Client: My target is a Fic family protein from Betaproteobacteria, possibly just one domain of it.

The target sequence: MRQVSQTGDWNEWCQFFFEAIYWQAVHNLEIAQSIHALYEEMKFIFTQTLSSKHSLAVLDFVFTYPVFRNSRLSELANIPPATANRFTKALLEKGILTLKEEASGRKSALYSFDRMMKLVRV

The starting minibinder: QSLYTPEVIKFTAEGLGIIKIGIKNKSKEEIKQLLRKFYEEKVKKASEPDNIEKMYYFLLQVVDWNMQ

Backbone model:
């Protein structure tokens, strides 16, 4: 004779754990999809703001390294420092980047893409 | 479209899951090692290995931001 109530109790516990795991995976997927939606929005904005053949390379850099020094943008995107400075100033004026540290001595300015940072704080 | 295809989105979501679980009981370095192994397995089968690599670098930084 099967114990339906004991089997039902184990099924209910399994269902609870599967639902918890499922909702965590759904939440992580929603974060990743929000990043993608932000990227599509910013693709248009970066192209118009920077008006440069480098616009998509800068976009990909900012989405890969959303906290960065101007020197790292110049180095990794292979852009002259003056050009990188002009680009980050334009994005700062649009409110897309936030200045975290001004340039001083040997350190270039530090910028943050705060809309991305808000999505990935777990 | 160039960076965030369905494959890249799934990789990113799974990587975020690894970080969220690992934060509970692992060091920053242990989580980065798990992400590296995860990346190495996924990139072998990836149709877009360059974008997977970019998201791997991104996920390493998410660890840094969440584990001061």

What is the site like?

Consultant: It is mostly helical. One stretch of the target runs from Q24 to Y39, another from D60 to V67, and the chain's end contributes M116 to V122. The binder's opening loop and first helix lie along the first stretch, while its third helix mainly meets the other two. Every structure and outcome here is predicted by a model, with no measurement of binding behind it.

Client: Taking the starting design as the current lead, tell me plainly whether Y4K with Q61A helps or harms binding.

Consultant: The pair harms predicted binding badly, and the model cannot place the variant reliably. In the lead, binder Y4 lies against target I35, H36, Y39 and F63, while binder Q61 hydrogen-bonds to the backbone of target T64. Lysine brings charge to a largely nonpolar patch, and alanine cannot make that bond. Either could be responsible.

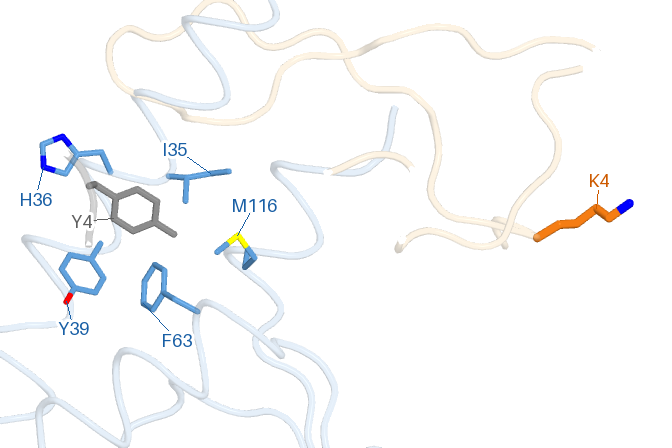
Y4K overlaid on the earlier pose near target I35, H36, Y39 and F63, with the old side chain gray, the new one orange and target residues blue. These views use one predicted model apiece and draw its polar contacts as dashes; only those that persist from model to model count as bonds in the text.

Client: Does L16R bring about stronger binding than the current lead's?

Consultant: No, predicted binding weakens sharply, with no dependable placement. Binder L16, in the first helix, rests against target N28 and I31. Arginine is longer and charged, so it probably suits that spot poorly.

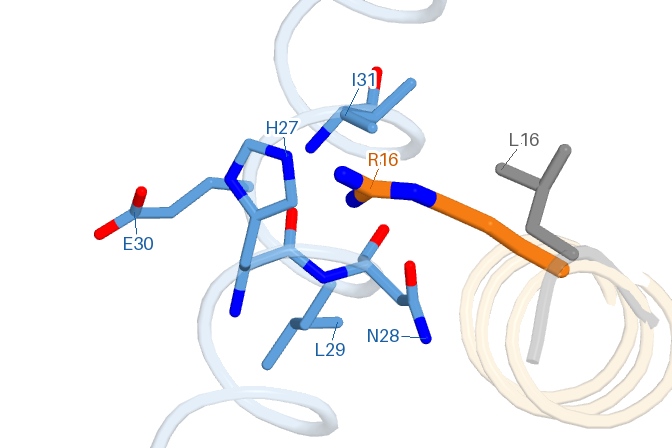
L16R overlaid on the earlier pose, near target N28 and I31.

Client: Were the binder to carry L3I and A13R, how would it fare?

Consultant: Likely far worse than the lead, and its docking is uncertain. Binder L3 touches target Y39 from the loop, and A13 sits against target N28 and L29 from the first helix. Crowding by arginine is plausible, though the branched isoleucine may contribute.

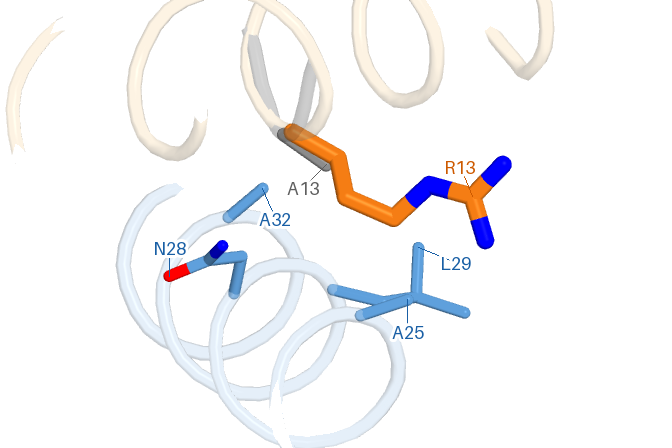
A13R overlaid on the earlier pose, near target N28 and L29.

Client: How does the Y4V variant stack up against the current lead?

Consultant: Far behind it in the prediction, without a trustworthy binding position. This isolates binder position 4. Valine is nonpolar but presumably too small to span target I35, H36, Y39 and F63 as the tyrosine ring does.

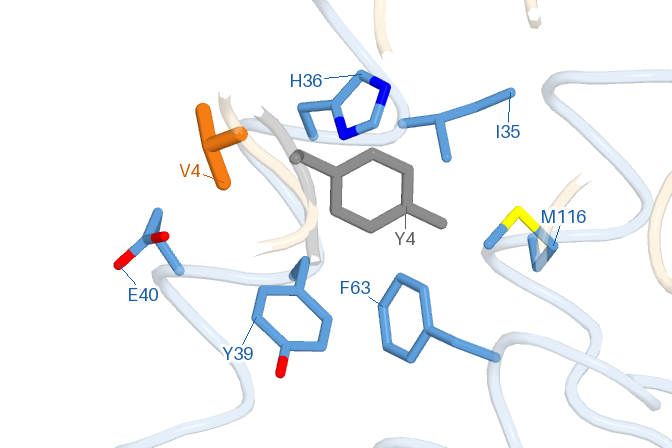
Y4V beside target I35, H36, Y39 and F63.

Client: What's the verdict on N66A?

Consultant: Favourable: predicted binding improves greatly, and this becomes the current lead. Binder N66, ending the third helix, hydrogen-bonds to the backbone of target V120 and V122, whereas alanine only grazes V122. Meanwhile binder K20 gains contact with target N28 and V122. The smaller residue may let the target's tail settle better, outweighing the lost bonds.

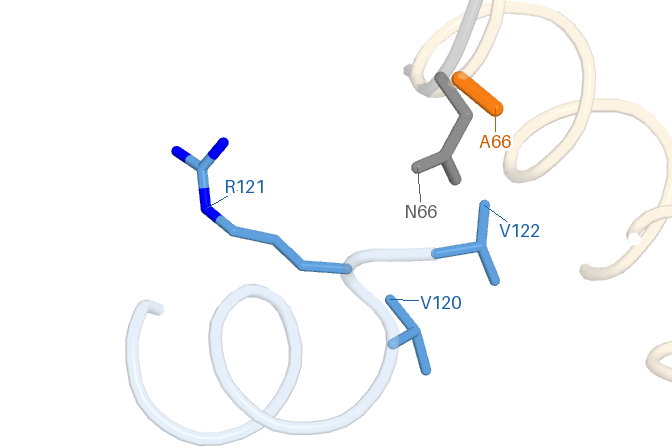
N66A beside target V120, R121 and V122.

Client: Do K20S and Q61N together help or harm?

Consultant: They harm predicted binding. Binder K20 hydrogen-bonds to target N28 and reaches V122, but serine merely brushes target Q24 and N28. Binder N61 lacks glutamine's bond to the target T64 backbone, and binder A13 loses touch with target N28. Both side chains shorten, so lost reach may be the cause, but their effects cannot be separated.

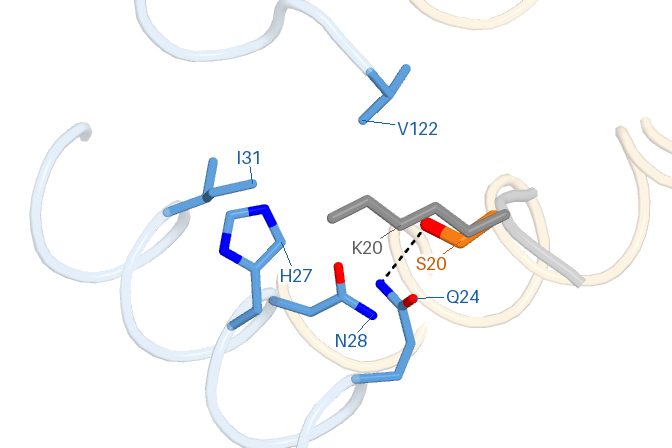
K20S near target Q24, N28 and V122.

Client: Does T12W strengthen binding?

Consultant: No, it is predicted to be much weaker, and no convincing complex emerges. Binder T12, in the first helix, faces target A32. Tryptophan is probably too bulky for the gap between these helices.

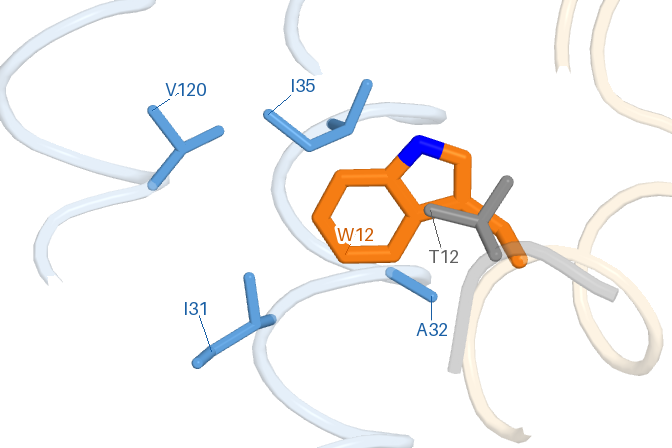
T12W near target I31, A32 and I35.

Client: How would the binder fare with K54N?

Consultant: Likely far worse, with its position on the target unresolved. Binder K54, in the third helix, forms a salt bridge with target D60 and leans on T64. Asparagine gives up both length and positive charge, and either might matter.

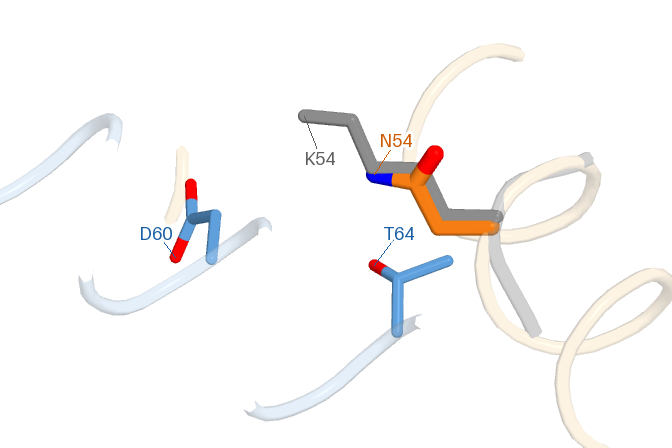
K54N overlaid on the earlier pose, near target D60 and T64.

Client: How does Y4W with A13E stack up?

Consultant: Far behind the lead, as modelled. Binder W4 keeps target I35, H36 and Y39 but trades F63 for A32, while binder E13 still meets target N28 and L29. Binder K20 gains a hydrogen bond to target H27, but binder I9 loses target A32 and binder Q61 loses its bond to target T64. Extra bulk at either position may shift the fit.

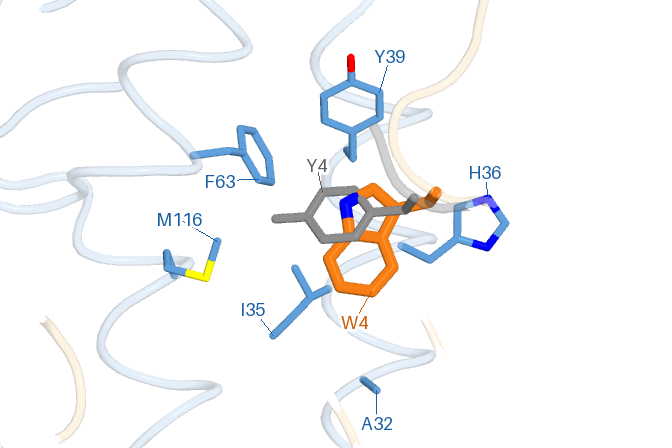
Y4W among target A32, I35, H36, Y39 and F63.

Client: And the verdict on I9N with K20R?

Consultant: Unfavourable, with much weaker binding expected. Binder I9, in the first helix, covers target A32 and H36, which polar asparagine scarcely reaches. Binder R20 keeps the hydrogen bond to target N28 but loses V122. Contacts with target L29, T64 and P66 also drop away, suggesting a general loosening that I cannot assign to one substitution.

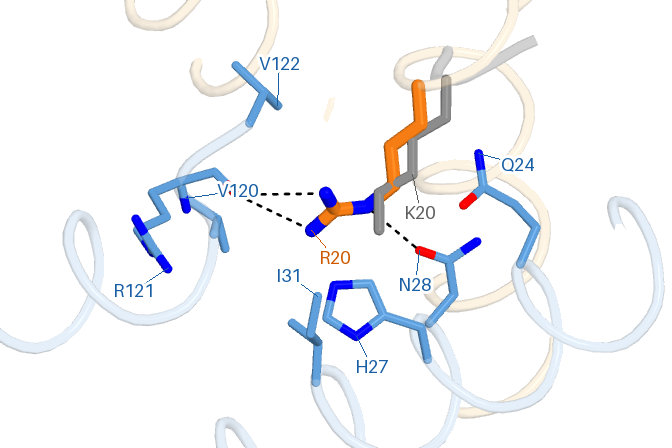
K20R near target N28 and V122.

Client: Plainly, does A13G with A66I help or harm?

Consultant: It harms heavily in the model, which finds no reliable arrangement. Glycine removes the binder's methyl group against target N28 and L29 and tends to destabilize helices. Isoleucine adds branched bulk where binder A66 grazes target V122. Both are plausible causes.

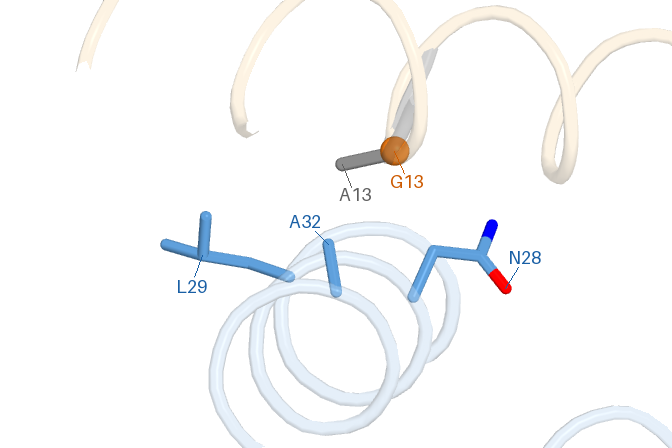
A13G overlaid on the earlier pose, near target N28, L29 and A32.

Client: Do K54S and V62M bring about stronger binding?

Consultant: No, predicted binding falls steeply and the docking becomes doubtful. Serine cannot keep binder K54's salt bridge to target D60, echoing K54N. However, methionine also lengthens binder V62, which sits against target V120 from the third helix, so the blame may be shared.

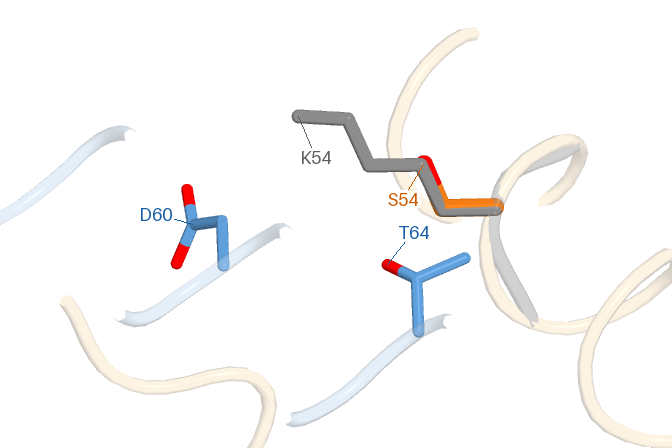
K54S overlaid on the earlier pose, near target D60 and T64.

Client: Were the binder to carry F58L, how would it do?

Consultant: Likely much worse, and the model cannot settle on a placement. Binder F58, in the third helix, nestles among target I35, T64, P66, M116 and V120, where the parts of the site converge. Leucine stays hydrophobic but probably cannot fill the space as the ring does.

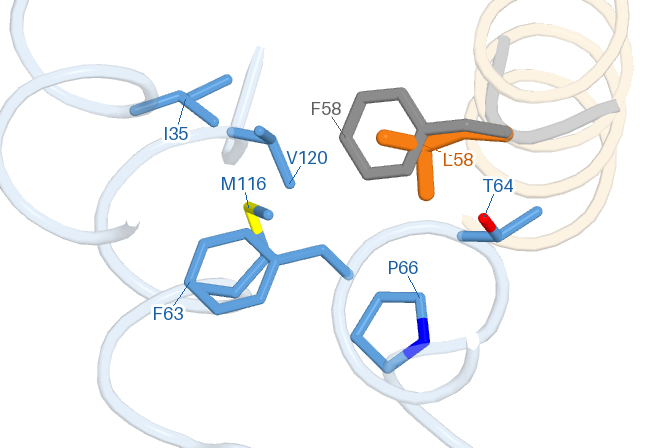
F58L overlaid on the earlier pose, among target I35, P66, M116 and V120.

Client: How does L3M with W65Y compare with the current lead?

Consultant: Ahead of it in the prediction, so both are carried forward. Binder M3 keeps target Y39 and also reaches D60. In the third helix, binder W65 touches target P66, V67, M117 and V120, whereas tyrosine retains only M117. Binder Q61 switches its backbone partner from target T64 to V67, and binder S2 meets target Y39. Methionine's reach or a resettling around the smaller ring could explain the gain.

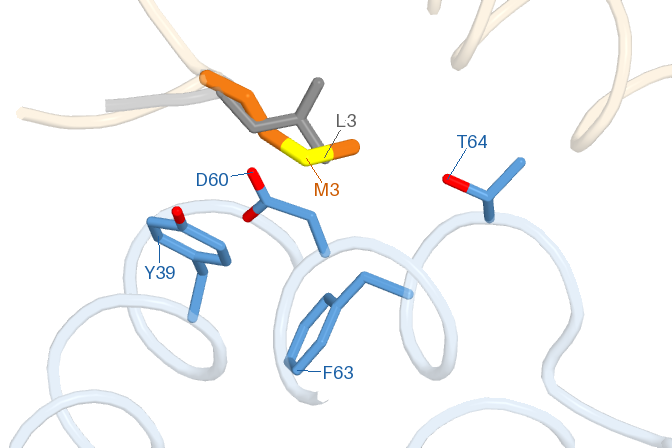
L3M near target Y39, D60 and F63.

Client: What's the verdict on K54R with Y57N?

Consultant: Neutral. Predicted binding is about unchanged, and the lead stays. Binder R54 only skims target D60 and T64, losing the salt bridge. Binder N57, in the third helix, touches target Y65 as the tyrosine does, and binder M3 gains target F63. The bridge itself thus looks dispensable here, and a long, basic side chain may be enough.

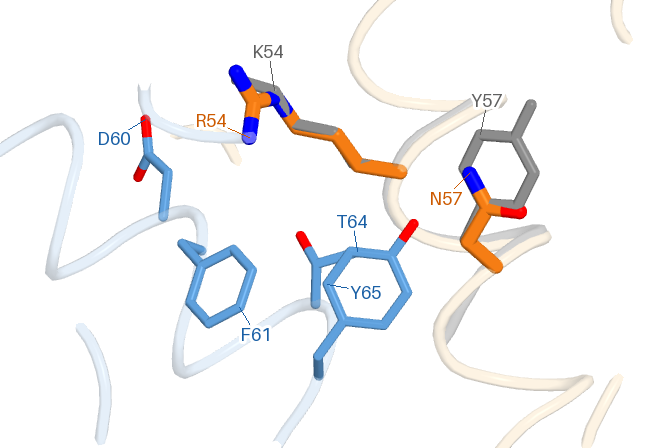
Y57N and K54R near target D60, T64 and Y65.

Client: Does T12I with Q61N help or harm?

Consultant: It helps, by prediction, and becomes the current lead. Binder I12 offers target A32 a more hydrophobic partner than threonine, while binder N61 keeps the bond to the target V67 backbone. Backbone hydrogen bonds appear from binder F58 to target T64 and binder A66 to target V122, though other contacts go, including binder F58's with target V120. Q61N also appears in a weaker variant, so its effect may depend on context, and neither substitution earns sole credit.

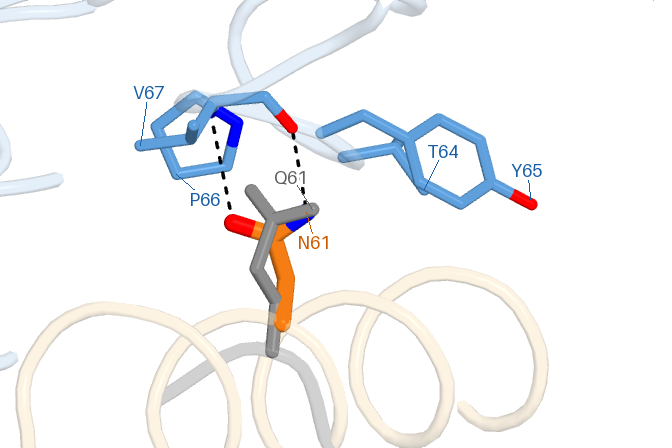
Q61N beside target T64, Y65, P66 and V67.

Client: Does K20L give stronger binding?

Consultant: No, predicted binding roughly matches the lead, which keeps lysine. Binder L20 gives up the hydrogen bond to target N28 but still touches V122. That bond appears optional, and the nonpolar contact, missing with serine and arginine, may matter more.

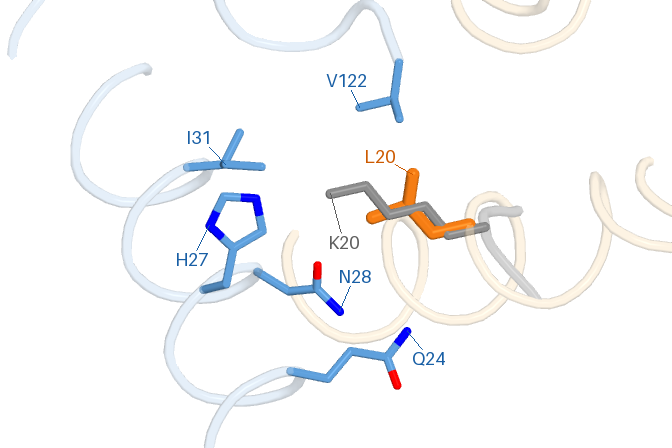
K20L near target N28 and V122.

Client: How would the binder fare with A66L?

Consultant: Likely on par with the lead, so alanine stays. Binder L66 touches target R121 in place of the backbone bond to V122. Binder Y65 gains a hydrogen bond to target R121 and binder K20 one to the target V122 backbone, while binder K20 and I23 stop packing against V122. The gains and losses seem to cancel.

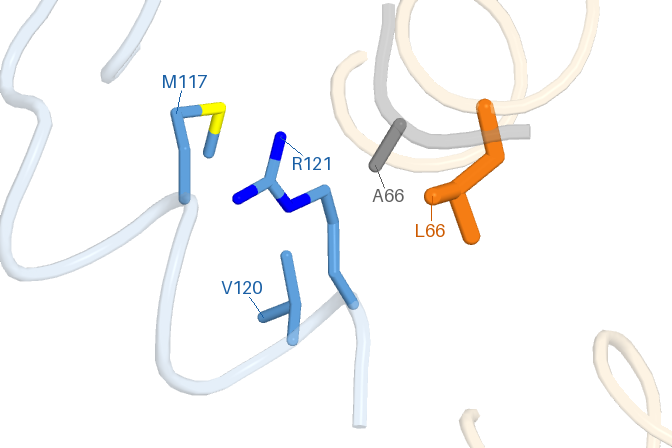
A66L near target M117, V120 and R121.

Client: How does N61I with A66M stack up?

Consultant: Far behind in the prediction, with no credible docking. Isoleucine's side chain cannot replace binder N61's hydrogen bond to the target V67 backbone, and methionine adds length near target V122. Since leucine is tolerated at binder position 66, I suspect N61I, though it is not isolated.

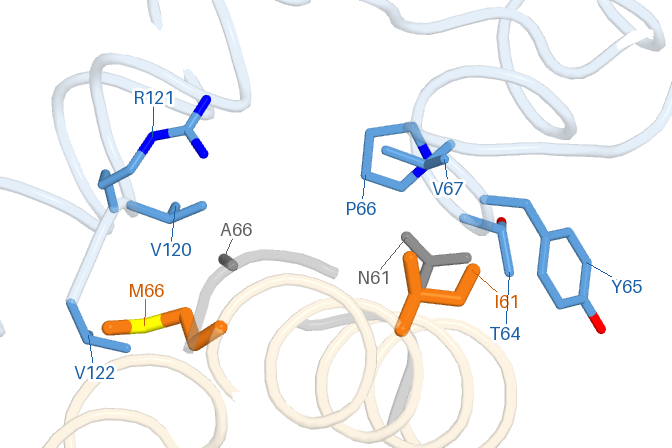
N61I and A66M overlaid on the earlier pose, near target Y65, V67 and V122.

Client: Which design comes out best overall?

Consultant: The one carrying L3M, T12I, Q61N, W65Y and N66A. It is predicted to bind far better than the start, with a confidently modelled interface.

Its sequence: QSMYTPEVIKFIAEGLGIIKIGIKNKSKEEIKQLLRKFYEEKVKKASEPDNIEKMYYFLLNVVDYAMQ

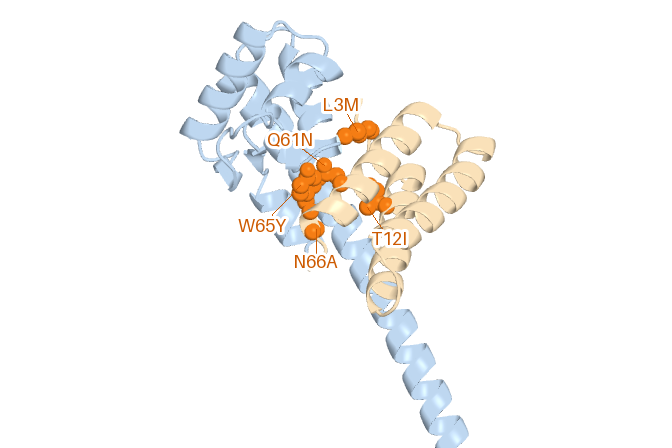
The final complex, with the target pale blue, the binder pale orange and side chains that differ from the start as orange spheres.

Client: So what does this target want from a binder?

Consultant: The predictions favor aromatic anchors: binder Y4 against target I35, H36, Y39 and F63, and binder F58 against target I35, P66 and M116. Along the first helix they favor nonpolar residues of modest size, with binder I9, I12, A13 and L16 covering target N28 to H36. They also favor a long, basic residue at binder position 54, an amide at 61 that can bond to the target's backbone, and alanine or leucine over asparagine at 66. Binder position 20 takes lysine or leucine against target V122. The preferences at binder 9, 13 and 61, and for binder M3, I12 and Y65, are less certain because they come from paired substitutions.

The changes to avoid, on these predictions, are shrinking either aromatic anchor, putting tryptophan at binder position 12 or arginine at 16, and placing a short, neutral residue at 54.